# Antibody Fv mutations at an ATPase interface

The target is an ATPase from Chromatiaceae: MSGDTDQGSTTRMIFCGENSLAEGLRLIGFETHPDPAPADLERILRGLIRERANAFVLVDDRLMQSRTPALRQVLDEGGRIVVMAIPPLAGPVRLTSWVADRLQALFGPSTLDTQERK

The starting Fv, numbered sequentially along each chain: VH: QVQLVESGGGVVRPGRSLRLSCAASGFTFSNSTMNWVRQAPGKGLEWVAYITNGNKNQYYRDSVKGRFTISRDDSKNTLYLQMNSLRTEDTAVYYCARLLLSDDEDSGSFDMDSVWGLGTTVTVSS VL: DIVMTQSPLSLSVTPGEPASISCRSSQSLVDSNGVITVDWYLQKPGHSPQLLIYLNSERASGVPDRFSGSGSGTEYTLKISRVEAEDVGVYYCMQTMQQPDTFGQGTKLEIK

Backbone model:
Amino acid sequence: MSGDTDQGSTTRMIFCGENSLAEGLRLIGFETHPDPAPADLERILRGLIRERANAFVLVDDRLMQSRTPALRQVLDEGGRIVVMAIPPLAGPVRLTSWVADRLQALFGPSTLDTQERK
Amino acid sequence: QVQLVESGGGVVRPGRSLRLSCAASGFTFSNSTMNWVRQAPGKGLEWVAYITNGNKNQYYRDSVKGRFTISRDDSKNTLYLQMNSLRTEDTAVYYCARLLLSDDEDSGSFDMDSVWGLGTTVTVSS
Amino acid sequence: DIVMTQSPLSLSVTPGEPASISCRSSQSLVDSNGVITVDWYLQKPGHSPQLLIYLNSERASGVPDRFSGSGSGTEYTLKISRVEAEDVGVYYCMQTMQQPDTFGQGTKLEIK
């Protein structure tokens, strides 16, 4: 093992939501798309589908309630593209803790070392 | 600058093996689903195989299944194609490609492109 | 396998005039949620392919707006509103809705 501990843990982490939350999530490895319209989320998801990407996509609740075709397909398929809404939160520290817990639950403990403590 | 560079092509007799390599730079290789696409002389494009990011799931066209193996080494930013039991119909230019590349978005813009190498030539003849 | 059939296979166009290339699939490429994953590529002489249109109708980065894609069901079209000398090459449609991924046979565009 040549110190390549990140091999196999390269699930893309994407955030589509409020700009105020994007900076914190960027620090823990998320690709961020601040303040997107539903059409922007649709284009992102269609791209992930086309690429056959493995991805975790965190969205604000408003976007999760959209009825766009790619969102429905991802939710119906499950597995490689996981879309989740942000829960009601009391601040940035709680969001990063929630994200860390979720990543551990979905992908196991090895993903914790790729996140920045806040 | 985004770049893919193939190597390992050559002239071989039917039944022999070759291993193609593709060195990637300028994008996050480990986040990318990677493809091999080939083009026989004077013919159109033919998709061969892909390997996903993350769990490295592999898929192949039927005519190469069992003979070709796609693999990747994310620590070296390198994609591979092991080609066994080569046949004359495998004669082609082999391209390494990321067929759809999205930006990391710091600016809020959303651009897509593809990245292709220049190809490496495989000739299978008796 | 989904067969992608392009027409015409060869096209000769006077500079400044429009061109249209069609791609017919052997089955619908529209899934139950309305998602279409059809791409168009151009291979200029002596070069590797380059993406023009992805997801049926989205232009790739740097592609001029004289290129447009459209279609649904089994019929897909690439249009060039005014052909220029740099547009010479072979155009391919590609579907990725169902494995294995398949290309059309190509349409060669030449300048008259």

All structures and binding effects described here are predicted by computation, not measured.

## 1. Heavy G54→L / heavy E105→N

Heavy G54 hydrogen-bonds through its backbone to target T10, while heavy E105 grazes target T32 and H33. The mutant is predicted to bind worse. It has no reliable pose, but leucine may crowd a turn that suits glycine.

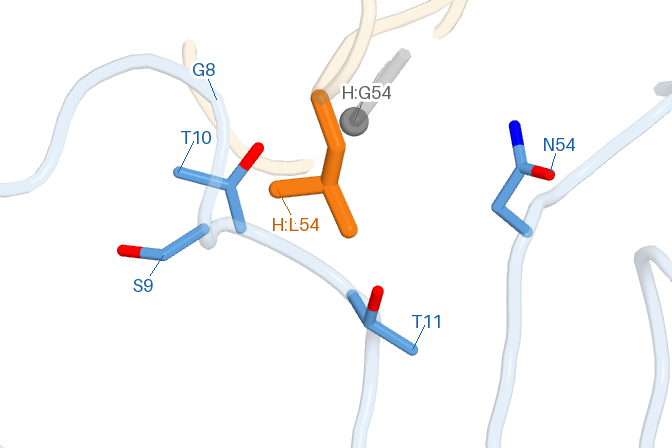
Heavy G54→L overlaid on the parent pose near target T10 and N54, with the old residue gray, the new orange and the target blue. These views use one predicted model apiece and draw its polar contacts as dashes; the text follows the consensus of the predictions, so the two can differ.

## 2. Heavy L99→E / light D31→H

Heavy L99 brushes target R50, and light D31 just reaches target Q73. Computed binding goes down sharply. No dependable structure emerges, and these faint contacts do not explain so large a loss.

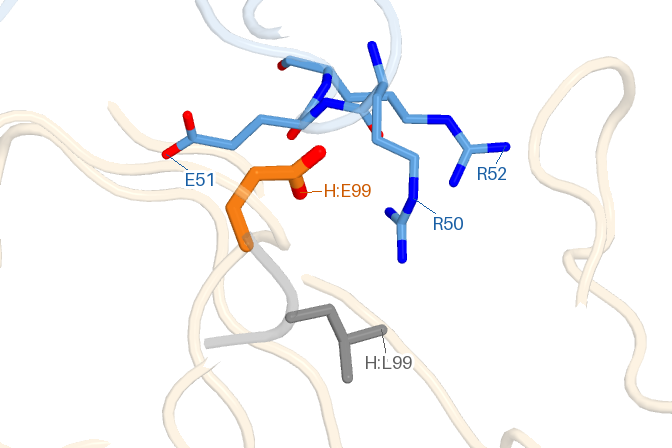
Heavy L99→E on the parent pose, beside target R50, E51 and R52.

## 3. Heavy N53→H / heavy L100→T

Heavy N53 hydrogen-bonds to the backbone of target T10 and N54; heavy L100 rests against target G47 and R50. The pair is strongly disfavored by the calculation. The new contacts are uncertain: histidine may fail to bridge the two backbone sites, or threonine may pack less well.

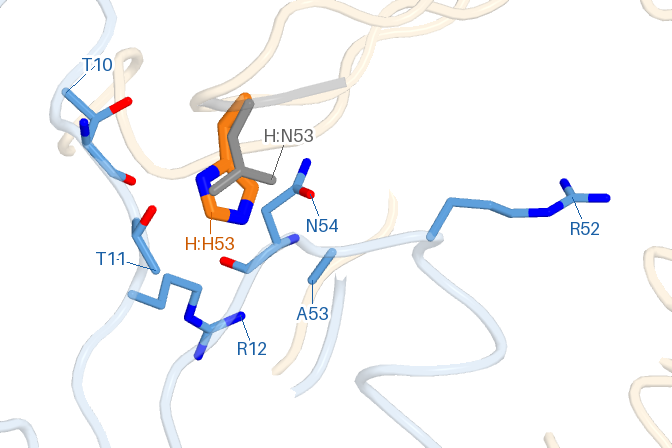
Heavy N53→H on the parent pose, near target T10 and N54.

## 4. Heavy T33→N / light T96→I

Heavy T33 touches target E51 and hydrogen-bonds to its backbone. Light T96 lies against target R50 and bonds through its own backbone to target R52. This mutant is expected to be a much weaker binder. It cannot be placed reliably, and either replacement could disturb the fit along target R50–R52.

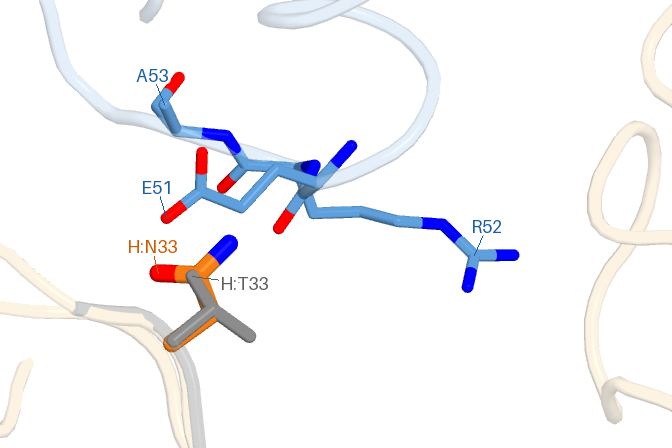
Heavy T33→N on the parent pose, beside target E51 and R52.

## 5. Heavy D103→Y

Heavy D103, in CDR-H3, has no persistent target contact. The mutation is favored by the calculation and enters the parent sequence.

The tyrosine lies against target T32 and H33 and hydrogen-bonds to the T32 backbone. Nearby, heavy L101 gains packing with target I44 and G47 and a backbone hydrogen bond to target R12, while heavy L100 and light T37 lose packing. The larger ring probably reaches a surface that aspartate cannot, resettling the loop.

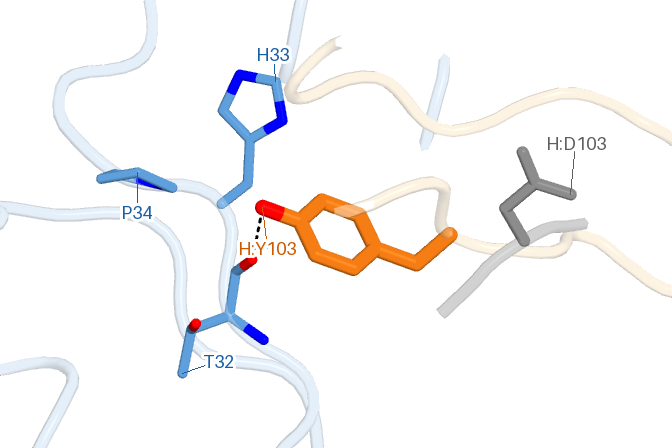
Heavy D103→Y with target T32, H33 and P34.

## 6. Heavy L99→E

In the new parent sequence, heavy L99 sits against target R50. Glutamate here, by itself, is predicted to bind far worse. Although pairing an acid with arginine looks attractive, no trustworthy pose results. Leucine may cover the arginine's hydrocarbon stem, where burying a charge next to target E51 would be costly.

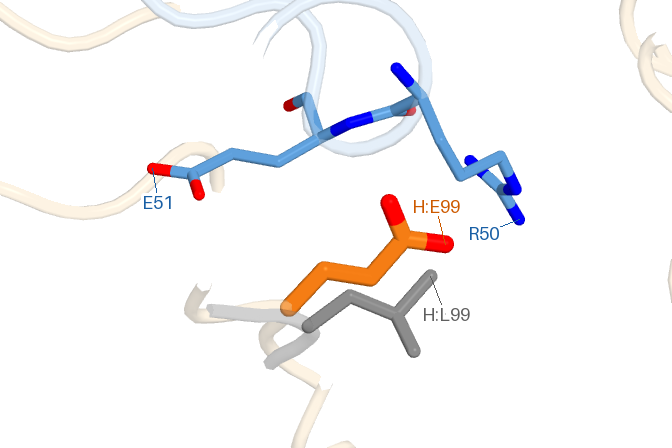
Heavy L99→E on the parent pose, beside target R50 and E51.

## 7. Heavy Y50→D / light D31→Q

Heavy Y50 both packs against and hydrogen-bonds to target R52; light D31 skims target Q73. Computed binding drops steeply. The geometry is unresolved, but losing the ring that supports the arginine is a plausible cause, not separable from the light mutation.

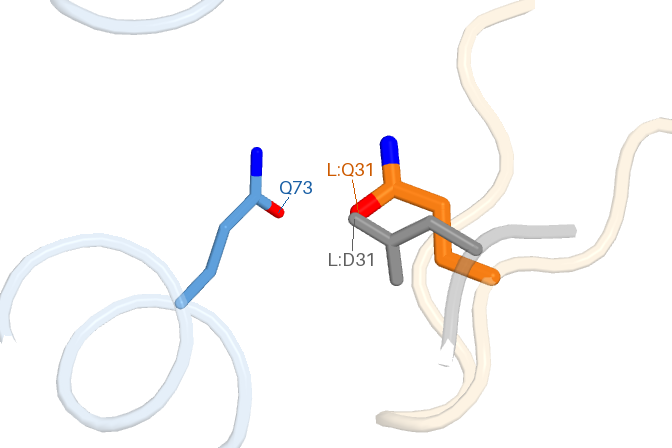
Light D31→Q on the parent pose, near target Q73.

## 8. Heavy T33→I

Heavy T33 now hydrogen-bonds to the backbone of target E51 and R52. The calculation heavily disfavors isoleucine and gives no firm pose. Isoleucine keeps threonine's branching but is larger and lacks its hydroxyl, so lost hydrogen bonds or crowding may be responsible.

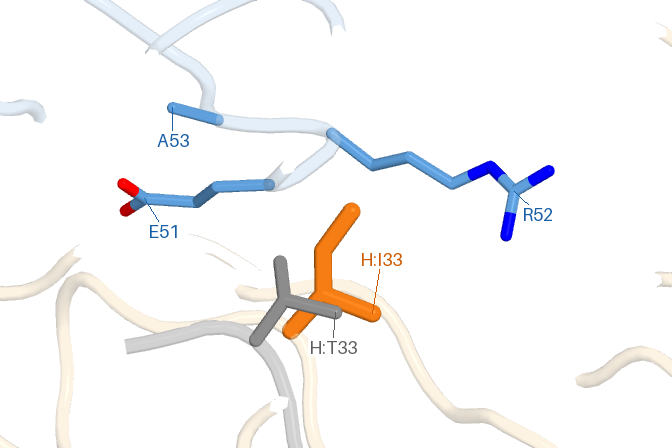
Heavy T33→I on the parent pose, beside target E51, R52 and A53.

## 9. Light T96→I / light D101→E

Light T96 contacts target R50 and R52, and light D101 forms a salt bridge with the latter. A weaker binder is expected.

Glutamate keeps the salt bridge and isoleucine keeps a backbone hydrogen bond to target R52, but light 96 no longer packs against that arginine. Heavy T33 also loses its bond there, and heavy L101 loses contacts with target R12 and I44. Despite a few gains elsewhere, the added bulk seems to nudge the interface out of register.

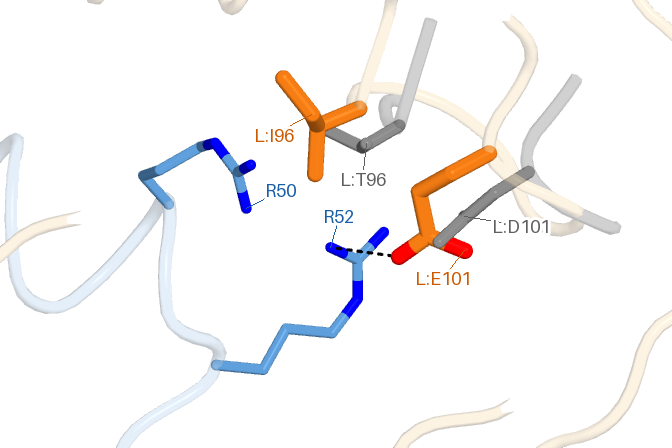
Light T96→I / light D101→E with target R50 and R52.

## 10. Heavy T33→S / heavy L99→D

Heavy T33 holds the backbone of target E51 and R52, while heavy L99 leans on target R50. The mutant is predicted to bind much worse, and its placement is uncertain. Aspartate may repeat glutamate's problem at heavy 99, so whether serine's hydroxyl would suffice at heavy 33 stays open.

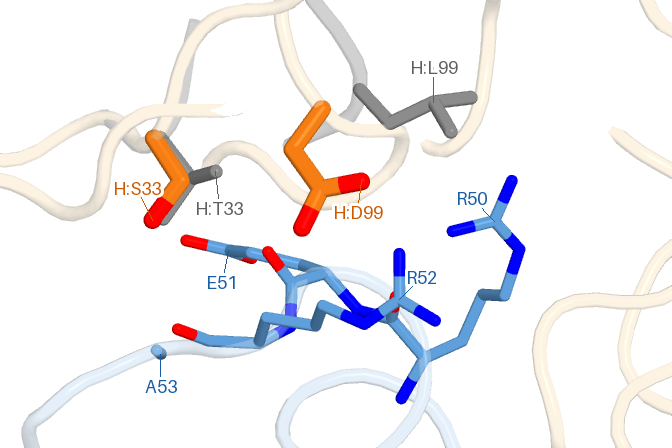
Heavy T33→S / heavy L99→D on the parent pose, along target R50–A53.

## 11. Heavy M112→K / light D39→Y

Heavy M112 packs against target G47 and R50, and light D39 forms a salt bridge with that same arginine. Computed binding falls a long way. No reliable pose shows why, but removing the arginine's counter-charge while adding a positive neighbor is likely unfavorable.

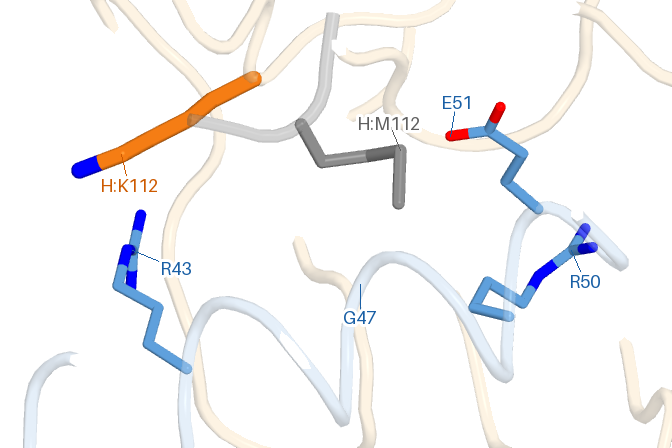
Heavy M112→K on the parent pose, near target G47 and R50.

## 12. Heavy L99→I / heavy S109→M

Heavy L99 touches target R50, whereas heavy S109 has no lasting contact. Predicted binding is essentially unchanged, and the parent sequence stays. Isoleucine preserves the packing, and methionine only brushes target H33 and R43. A similarly sized hydrophobic residue appears acceptable at heavy 99.

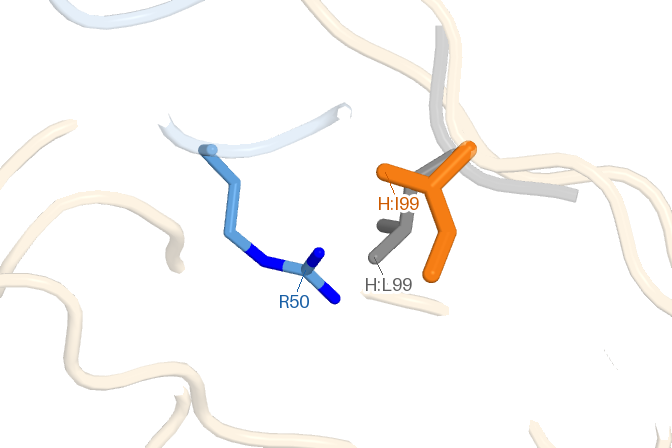
Heavy L99→I with target R50.

## 13. Heavy L99→G / heavy F110→L

Heavy L99 adjoins target R50. Heavy F110 nestles among target I14, H33 and I44, with a backbone hydrogen bond to target R43. The calculation disfavors this mutant.

Glycine gives up target R50 and scarcely reaches E51; leucine retains only target H33 and I44. Both smaller residues probably leave space unfilled, though their shares of the loss are unknown.

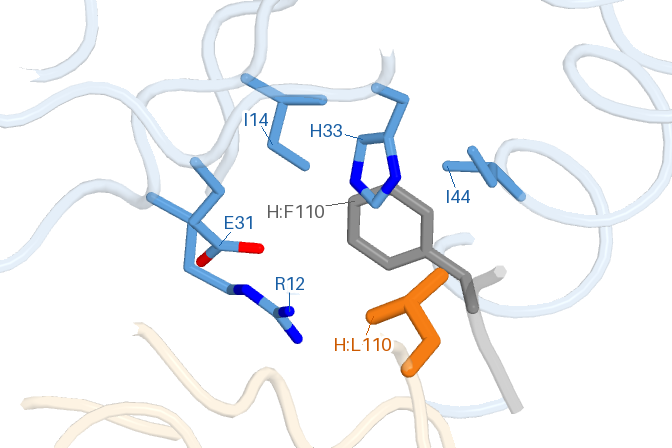
Heavy F110→L with target I14, H33 and I44.

## 14. Heavy T33→D

Heavy T33 bonds to the backbone of target E51 and R52. With aspartate, the Fv is expected to be a far weaker binder. No convincing pose appears; a carboxylate cannot donate a hydrogen bond as threonine does, and it may also repel target E51.

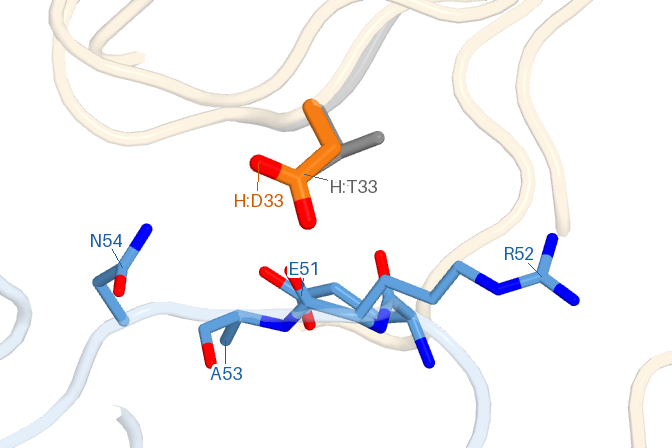
Heavy T33→D on the parent pose, along target E51–N54.

## 15. Light V35→I / light E58→D

Light V35 touches target P69 and Q73, and light E58 forms salt bridges with target R43 and R46. Computed binding goes up, and both mutations join the parent sequence.

Isoleucine adds contact with target A70, while aspartate keeps only the bridge to target R46. Fuller packing against the helix may explain the gain, but neither mutation is tested alone.

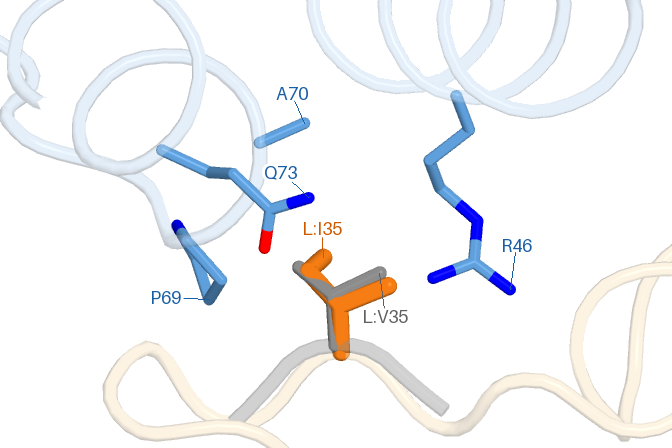
Light V35→I with target P69, A70 and Q73.

## 16. Heavy K56→R / light T37→Y

Neither heavy K56 nor light T37 consistently touches the target in the parent sequence. The mutant is predicted to bind better, and both mutations are kept.

Arginine hydrogen-bonds to target S9, and tyrosine reaches target I49. Heavy S30, N31 and D74 gain hydrogen bonds with target S9 or T10, while light D31 loses one to target Q73. Either larger side chain could help by extending the interface.

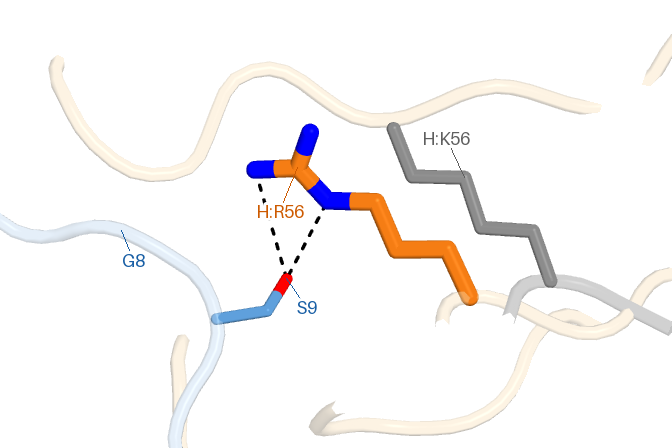
Heavy K56→R with target G8 and S9.

## The resulting design and what the target favors

Mutant 16 ranks best overall and is predicted to bind far better than the start. It carries heavy K56→R / heavy D103→Y / light V35→I / light T37→Y / light E58→D.

Its sequence: VH: QVQLVESGGGVVRPGRSLRLSCAASGFTFSNSTMNWVRQAPGKGLEWVAYITNGNRNQYYRDSVKGRFTISRDDSKNTLYLQMNSLRTEDTAVYYCARLLLSYDEDSGSFDMDSVWGLGTTVTVSS VL: DIVMTQSPLSLSVTPGEPASISCRSSQSLVDSNGIIYVDWYLQKPGHSPQLLIYLNSDRASGVPDRFSGSGSGTEYTLKISRVEAEDVGVYYCMQTMQQPDTFGQGTKLEIK

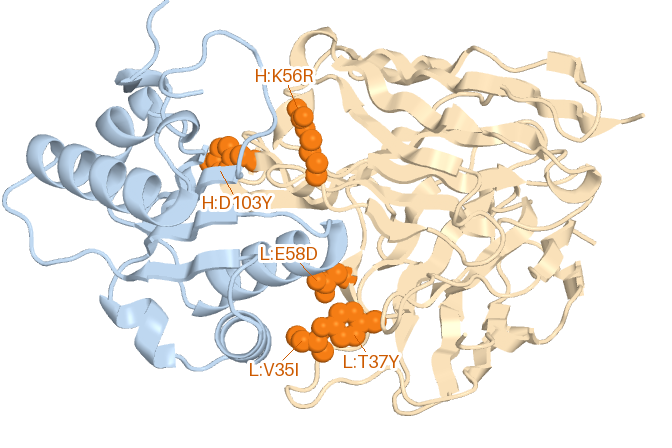
The final complex, with the target pale blue, the binder pale orange and side chains that differ from the start as orange spheres.

The predictions favor a close fit around target R50–R52. Target R50 is suited by hydrophobic neighbors, leucine or isoleucine at heavy 99 and methionine at heavy 112, with light D39 supplying the counter-charge. Target R52 is held by heavy Y50 and light T96 and D101. Small hydrogen-bonding residues, heavy T33 and N53, engage the target backbone, with glycine alongside at heavy 54, while aromatic heavy F110 covers target I14, H33 and I44.

Around this core, the predictions favor side chains that reach additional surface. Tyrosine at heavy 103 is the only individually isolated gain, although its own contacts are not among the steady ones in the final model. Light I35 with light D58, and heavy R56 with light Y37, are supported as pairs.

The clearest things to avoid are an acid at heavy 99 and isoleucine or aspartate at heavy 33. Paired mutants also argue against shrinking the hydrophobic contacts, crowding target R52 or placing positive charge beside target R50.